Scientist: The target is a DUF6894 domain-containing protein from Bradyrhizobium.

Target sequence: MARYYFDTHNGKLVRDDVGIECDSFQSVRAQAAAGLADFARDIVPSAKWREMAIRVRDDQGKPVMQAILRFEIRQP

Starting antibody Fv, with HC and LC each numbered sequentially: VH: QVQLVQSGAEVKKPGASVKVSCKASGYTFTIDAIHWVRQAPGQRLEWMGWIVTHNDKTKYSQKFQGRVTITRDTSASTAYMELSSLRSEDTAVYYCAGLVTRSVFSIILAYWGQGTLVTVSS VL: DIQMTQSPSTLSASVGDRVTITCRASQSIYRRLAWYQQKPGKAPKLLIYDASTLQSGVPSRFSGSGSGTEFTLTISSLQPDDFATYYCQQSDEEPWTFGQGTKVEIK

Computed backbone of the complex, before any changes:
Amino acid sequence: MARYYFDTHNGKLVRDDVGIECDSFQSVRAQAAAGLADFARDIVPSAKWREMAIRVRDDQGKPVMQAILRFEIRQP
Amino acid sequence: QVQLVQSGAEVKKPGASVKVSCKASGYTFTIDAIHWVRQAPGQRLEWMGWIVTHNDKTKYSQKFQGRVTITRDTSASTAYMELSSLRSEDTAVYYCAGLVTRSVFSIILAYWGQGTLVTVSS
Amino acid sequence: DIQMTQSPSTLSASVGDRVTITCRASQSIYRRLAWYQQKPGKAPKLLIYDASTLQSGVPSRFSGSGSGTEFTLTISSLQPDDFATYYCQQSDEEPWTFGQGTKVEIK
């Protein structure tokens, strides 16, 4: 078990001051993916472009992963 | 089972301070944060601040900045909230509340203490 | 501060009624909204978090919906245990503000 911090970027930076204890890196990836999915549910119908990210830090503050979701509507 | 047990009711005079305790049991105290929320009679709930029990980091609602101090004692699995320079409008029930698990980056107050009535009267 | 406005402030209903309570935020809070039930002399009880996720142990007659600025708590068939005051709370931006409450009373 190690504690990881999930900073979010969805129009603004929200720093994670609490963190989540995870027992594997796969669990860290699952948490980040779930968070991005929740942000995606907030994309308004008129949006043409959005970028959402979760940046994961370890307990020493070192970046260990970044998950990015990009939404874009293009006309052919 | 998760429990948050608070200290008993208090009666204070204006200008005094009060310190309310919140003892946690049934989970690892350092997993999450402890929040403090108050409710004046007939009024809505009002968030006061929180402490990350793992690393002692605190944040306070700006309304209470300068008057509230939130601390913890990890060896006793206990959080404390101290409110100074009390006024009659500080009469309220004070709750501690906590999270069990964060599944997404949201604040979830899943467990609440029983509440501590603080009465400020002249 | 994000202002949370609930409607109605008081609602009279009978057992079996479908009850709908709304909550409006002064700016988008995405899905960062929780619903609480509170009975007199008791601490609040979490019902719903992340706008629509039912807390463990809460009866399935409770449901939540919405995102952005408009949110709804629905009780599909009101039961005697459901007469209480209900609060919404946003967790998008500190301070975590609550709505003024909706009291559900027996008709």
């Amino acid at each position: 078990m190690a504690r990881y911090y999930f900073d979010t970027h969805n129009g603004k930076l929200v720093r994670d001051d609490v963190g989540i204890e995870c027992d594997s890196f796969q669990s860290v990836r699952a948490q980040a993916a779930a968070g991005l999915a929740d942000f995606a549910r907030d994309i308004v119908p008129s949006a043409k472009w959005r970028e959402m990210a979760i940046r994961v830090r370890d307990d020493q503050g070192k970046p260990v992963m970044q998950a990015i979701l990009r939404f874009e509507i293009r006309q052919p | 089972q998760v429990q948050l047990v608070q200290s008993g009711a208090e009666v204070k005079k204006p200008g005094a301070s009060v310190k309310v305790s919140c003892k946690a049991s049934g989970y690892t105290f350092t997993i999450d944060a402890i929040h403090w929320v108050r409710q004046a009679p007939g009024q809505r709930l009002e968030w006061m601040g929180w402490i990350v029990t793992h690393n002692d980091k605190t944040k306070y609602s700006q309304k209470f900045q300068g008057r509230v101090t939130i601390t913890r004692d990890t060896s006793a699995s206990t959080a404390y909230m101290e409110l100074s320079s009390l006024r009659s409008e500080d009469t309220a029930v004070y709750y501690c509340a906590g999270l069990v698990t964060r599944s997404v980056f949201s604040i979830i107050l899943a467990y609440w203490g029983q509440g501590t009535l603080v009465t400020v009267s002249s | 501060d994000i202002q949370m406005t609930q409607s109605p402030s008081t609602l009279s209903a009978s057992v079996g009624d479908r009850v709908t309570i709304t909550c409006r935020a002064s700016q988008s809070i995405y899905r960062r909204l929780a619903w609480y039930q509170q009975k007199p002399g008791k601490a609040p009880k979490l019902l719903i978090y992340d706008a629509s996720t039912l807390q463990s142990g809460v009866p399935s007659r409770f449901s939540g919906s919405g995102s952005g600025t408009e949110f709804t708590l629905t009780i599909s068939s009101l039961q005697p245990d459901d007469f209480a005051t209900y609060y919404c709370q946003q967790s998008d931006e500190e301070p975590w503000t609550f709505g003024q409450g909706t009291k559900v009373e027996i008709k």

Colleague: Every structure and outcome here is computed rather than measured.

Scientist: What happens with HC D32→L + LC R31→W, in CDR-H1 and CDR-L1?

Colleague: The pair is expected to reduce affinity. In the parent, HC D32 grazes target V18, while LC R31 lies against target R41 and D42, despite sharing R41's charge. The candidate has no reliable docked arrangement, so neither substitution can be singled out.

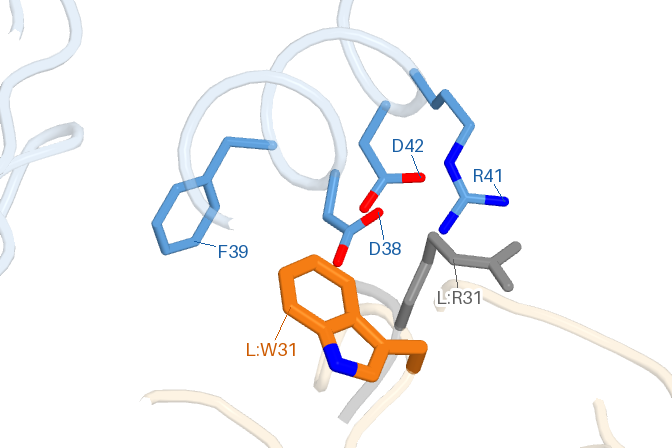
LC R31→W near target D38, F39, R41 and D42, with the old side chain gray, the new one orange and target residues blue. The close-ups each come from a single predicted structure, whose polar contacts are dashed; a bond that most other predictions lack is treated as absent in the text.

Scientist: And HC T30→D + HC V52→S, in CDR-H1 and CDR-H2?

Colleague: That is predicted to be neutral. HC T30 and I31 lose their backbone hydrogen bonds to target R3, and the small, polar serine gives up valine's packing against target V18. HC D32 gains a salt bridge to R3, which may compensate.

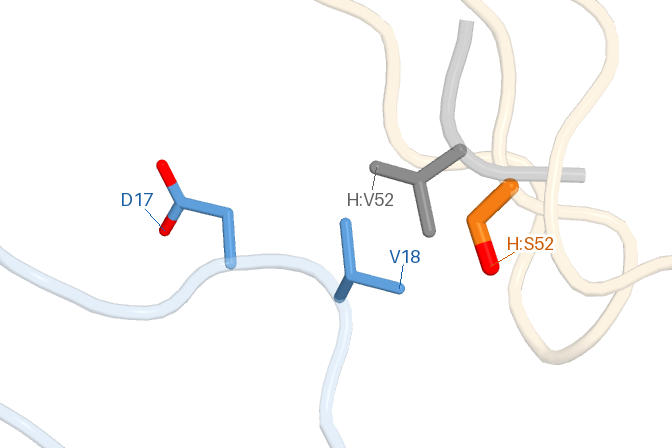
HC V52→S beside target D17 and V18.

Scientist: What about LC D92→G in CDR-L3?

Colleague: The modelled interaction stays about the same. Glycine cannot keep the salt bridge to target K12, so that pairing appears dispensable.

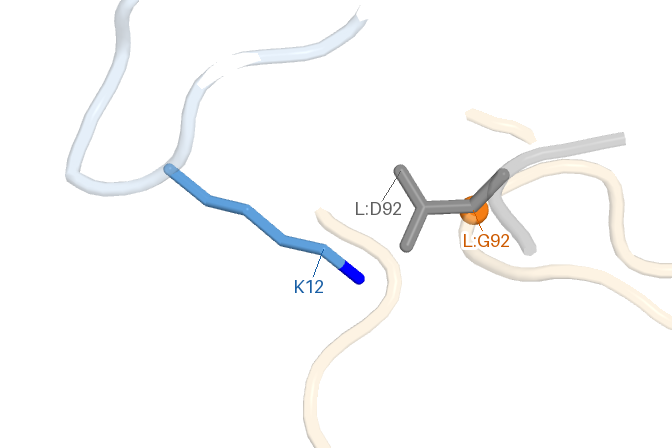
LC D92→G beside target K12.

Scientist: And its neighbor, LC E93→Q?

Colleague: Predicted affinity is essentially unchanged. Uncharged glutamine loses the other salt bridge to target K12. Either acid may suffice, or this loop lysine may simply contribute little.

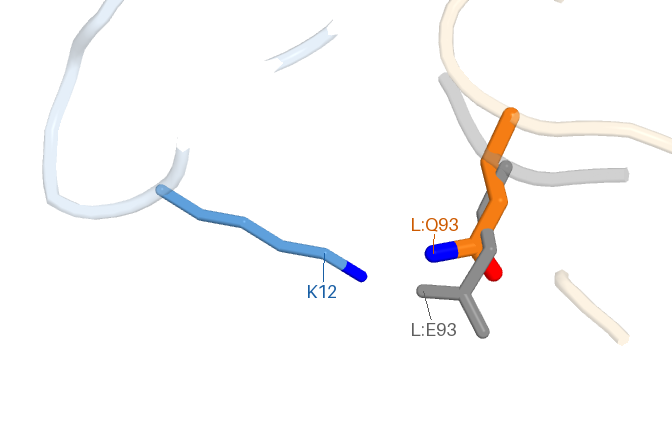
LC E93→Q beside target K12.

Scientist: How does HC I31→F + LC R32→N fare, in CDR-H1 and CDR-L1?

Colleague: It is predicted to be deleterious. In the parent, HC I31 hydrogen-bonds to target R3 through its backbone, and LC R32 brushes target T8, V14 and F39. The candidate's placement is too uncertain to show what the aromatic ring or the shorter amide does.

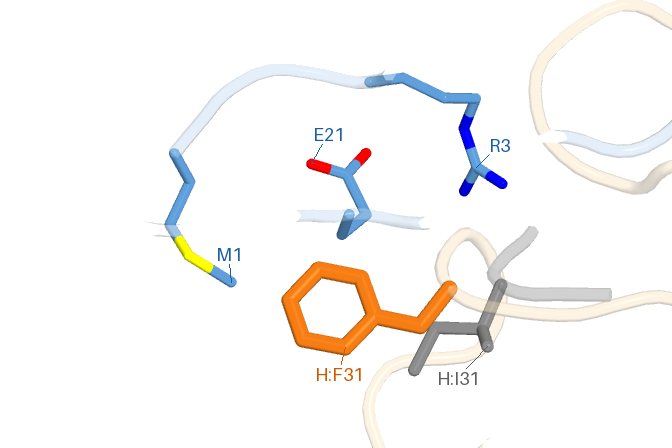
HC I31→F near target M1, R3 and E21.

Scientist: What does LC R32→T do alone?

Colleague: The modelled interaction gets weaker, again without a dependable binding mode. Arginine's light contacts hardly explain that. Both replacements at this position are shorter and uncharged, so its reach or charge may matter.

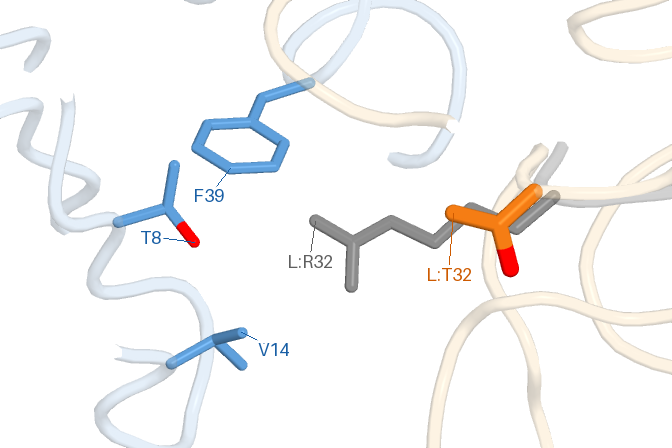
LC R32→T near target T8, V14 and F39.

Scientist: What about HC T101→R in CDR-H3?

Colleague: It is expected to enhance affinity greatly, and this candidate becomes the parent. Threonine has no lasting target contact. Arginine forms a salt bridge with target D16, hydrogen-bonds to the backbone of G19 and packs against I20. Its long stem and charged tip seem well suited to an acidic loop beside a hydrophobic strand residue.

Elsewhere, HC D32 gains a salt bridge to target R3 and packs against V18. The backbone bonds from HC T30 and I31 to R3 disappear, as does the bridge from LC D92 to target K12.

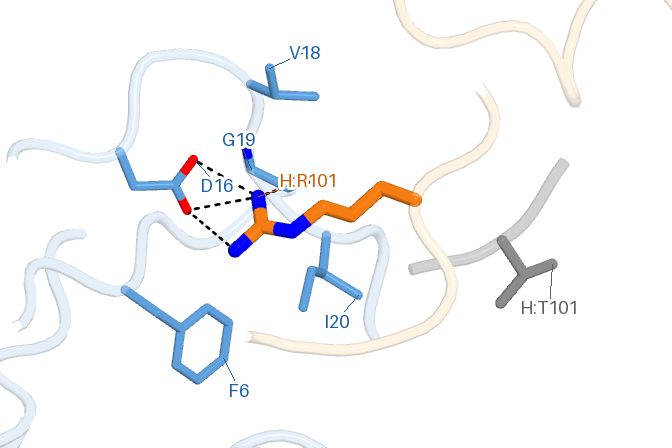
HC T101→R among target F6, D16, V18, G19 and I20.

Scientist: Further along that loop, HC V104→I?

Colleague: It is predicted to be neutral, so valine stays. Both side chains rest against target F6, and the longer isoleucine also reaches target I54. Either branched hydrophobe seems adequate here.

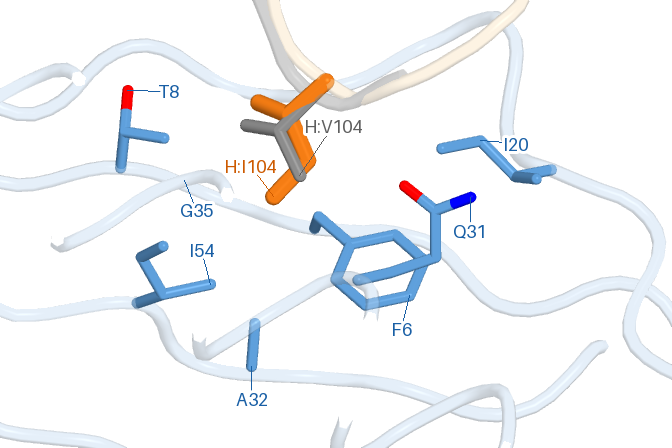
HC V104→I near target F6, T8, I20 and I54.

Scientist: And HC S103→P, also in CDR-H3?

Colleague: The modelled interaction weakens. Serine skims target I20 and Q31, whereas proline holds no consistent contact. HC F105 gains packing against target I54 and LC D92 recovers its bridge to target K12, so the contacts explain little. Proline may restrict the loop's backbone unfavorably.

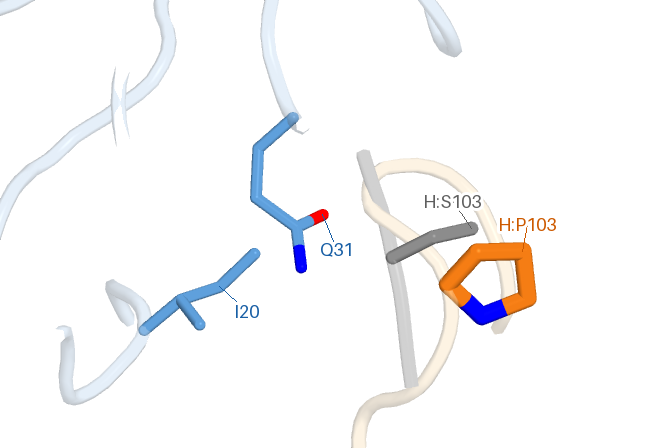
HC S103→P near target I20 and Q31.

Scientist: What comes of HC L99→K + HC S103→D in the same loop?

Colleague: Together they are expected to reduce affinity. HC L99 has no stable target contact, and lysine only grazes target V18. Aspartate brushes target I20 and Q31 just as serine does. Two new charges without salt-bridge partners could be costly, but their effects cannot be separated.

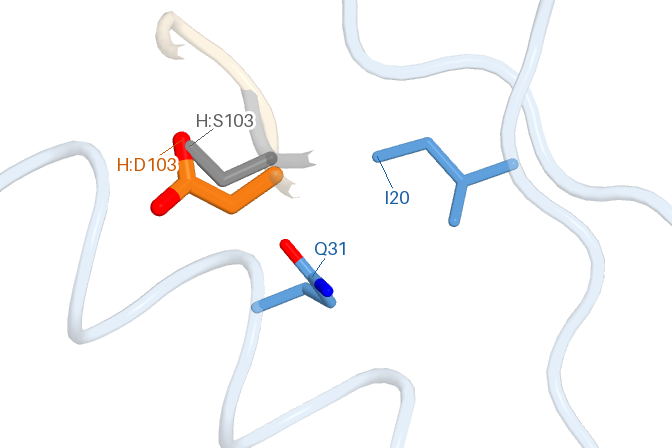
HC S103→D near target I20 and Q31.

Scientist: What about HC R101→V?

Colleague: That is predicted to be strongly deleterious. Valine loses all of arginine's contacts with target D16, G19 and I20. HC D32 lets go of target R3 and V18, and HC H54 also leaves V18. The backbone bonds from HC T30 and I31 to R3 return, and HC R102 pairs with D16, apparently without making up the loss. Like threonine, valine seems to lack the necessary length and charge, so the parent keeps arginine.

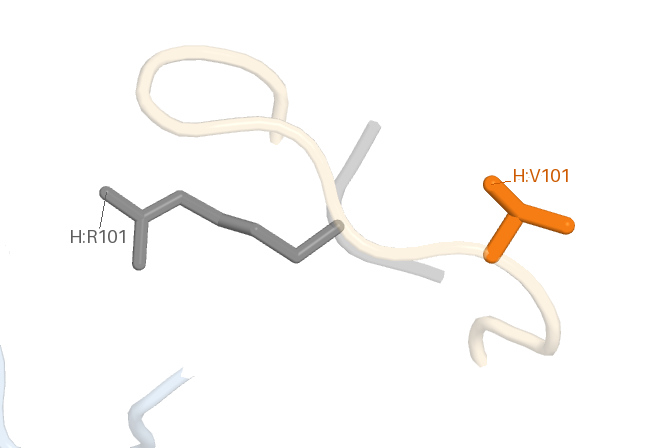
HC R101→V, with the old binder laid onto the new pose and no target residue close enough to draw.

Scientist: How about HC D32→V + HC S103→R?

Colleague: The modelled interaction gets stronger, making this the new parent. Valine gives up aspartate's salt bridge to target R3 but keeps a hydrophobic contact with V18. At HC 103, arginine replaces serine's glancing contacts with a salt bridge to D38 on the target's helix. A nearby acid would also fit the poorer result of the candidate carrying aspartate there. Still, neither substitution appears alone, so the credit belongs to the pair.

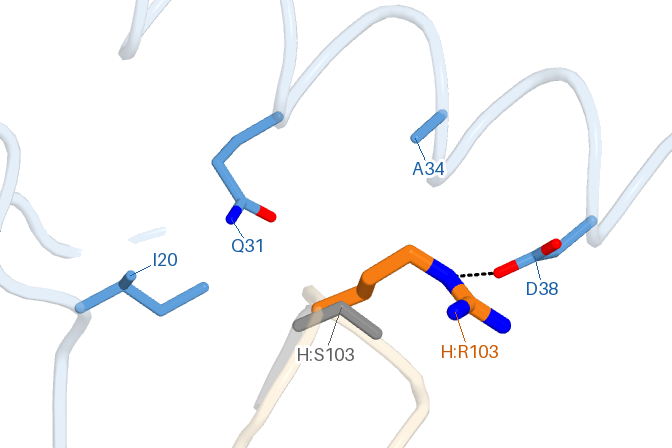
HC S103→R near target I20, Q31, A34 and D38.

Scientist: Back in CDR-L3, what does LC D92→N do?

Colleague: It is expected to leave affinity about the same. Neither residue holds on to the target in this setting. The neighboring LC E93 loses its bridge to target K12, which suggests that the lysine contributes little.

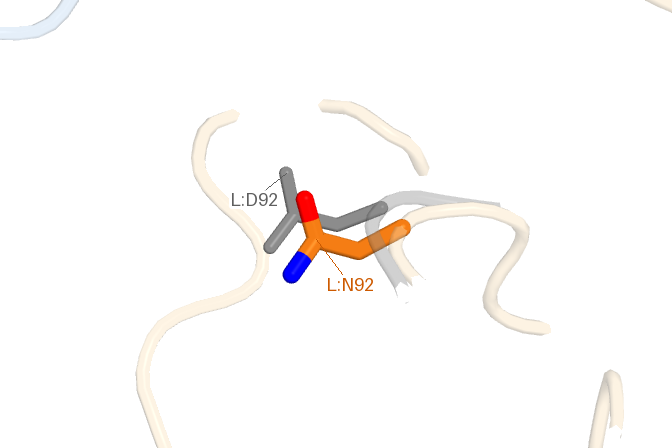
LC D92→N, with no target residue close enough to draw.

Scientist: And HC V52→L in CDR-H2?

Colleague: That is predicted to be neutral. Leucine packs against target V18 as valine does, while HC W50 loses its packing on V18 and HC K57 its packing on target D17. The larger side chain may just redistribute contacts, and the parent stands.

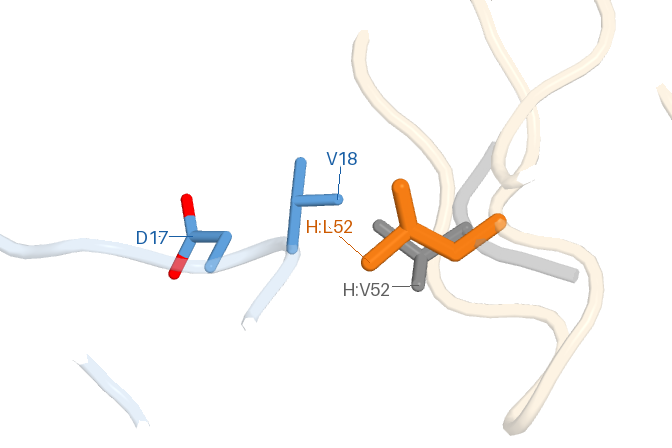
HC V52→L beside target D17 and V18.

Scientist: What about HC F29→S + HC I107→E, in CDR-H1 and CDR-H3?

Colleague: The pair is expected to reduce affinity. Neither position engages the target consistently, before or after. HC R101 gains packing on target V18, HC V104 a backbone hydrogen bond to target Q31, and LC Y30 packing on target F39, so the contacts do not explain the decline. Perhaps one or both hydrophobic side chains support the antibody's own loops.

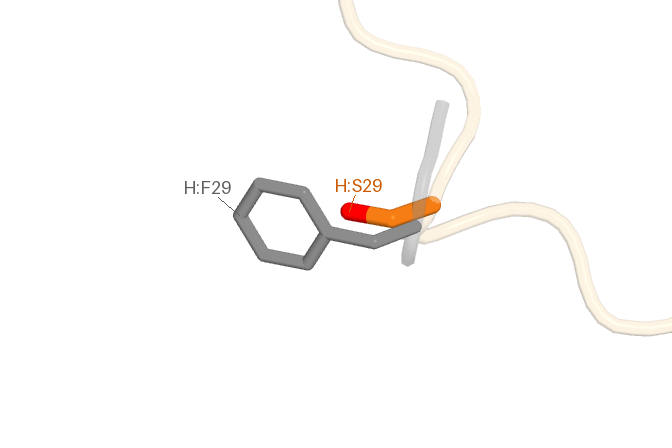
HC F29→S, with no target residue near enough to be shown.

Scientist: Which design is best overall?

Colleague: The one carrying HC D32→V + HC T101→R + HC S103→R. Its predicted binding is far stronger than the starting design's, with moderate confidence in the interface.

Final sequence: VH: QVQLVQSGAEVKKPGASVKVSCKASGYTFTIVAIHWVRQAPGQRLEWMGWIVTHNDKTKYSQKFQGRVTITRDTSASTAYMELSSLRSEDTAVYYCAGLVRRRVFSIILAYWGQGTLVTVSS VL: DIQMTQSPSTLSASVGDRVTITCRASQSIYRRLAWYQQKPGKAPKLLIYDASTLQSGVPSRFSGSGSGTEFTLTISSLQPDDFATYYCQQSDEEPWTFGQGTKVEIK

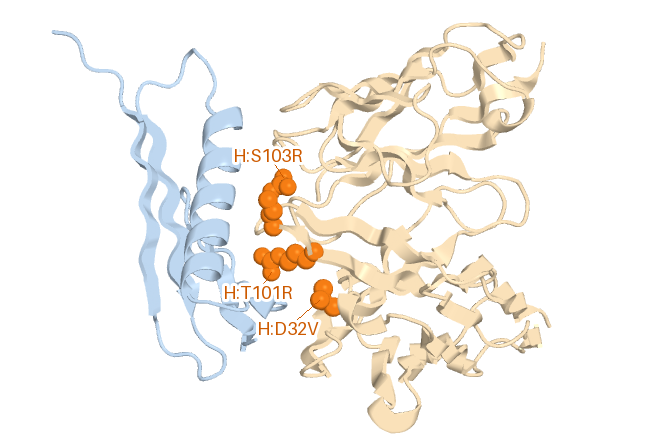
The final complex, with the target pale blue, the binder pale orange and the side chains that differ from the start as orange spheres.

Scientist: So what does this target want from a binder?

Colleague: Above all, the predictions favor a long, positive side chain at HC 101, where arginine engages target D16, G19 and I20. They also favor arginine at HC 103, facing target D38, together with valine at HC 32 against target V18.

The modelled interface surrounds these with complementary chemistry. HC W50, V52 and H54 cover target V18, with H54 also hydrogen-bonding to target R3 and Y5. HC K57 and K59 pair with target D17. Hydrophobic HC V104 meets target F6, and HC F105 meets T8, G35 and M52. LC Y30 and R31 contact target D42. Several of these roles are never tested by substitution.

The bridges to target K12 look optional, and extra bulk at HC 52 or 104 brings no predicted gain. The predictions argue against short side chains at HC 101 or LC 32 and against proline at HC 103. Less specifically, they discourage the paired polar or charged replacements at HC 99 and 103, and at HC 29 and 107.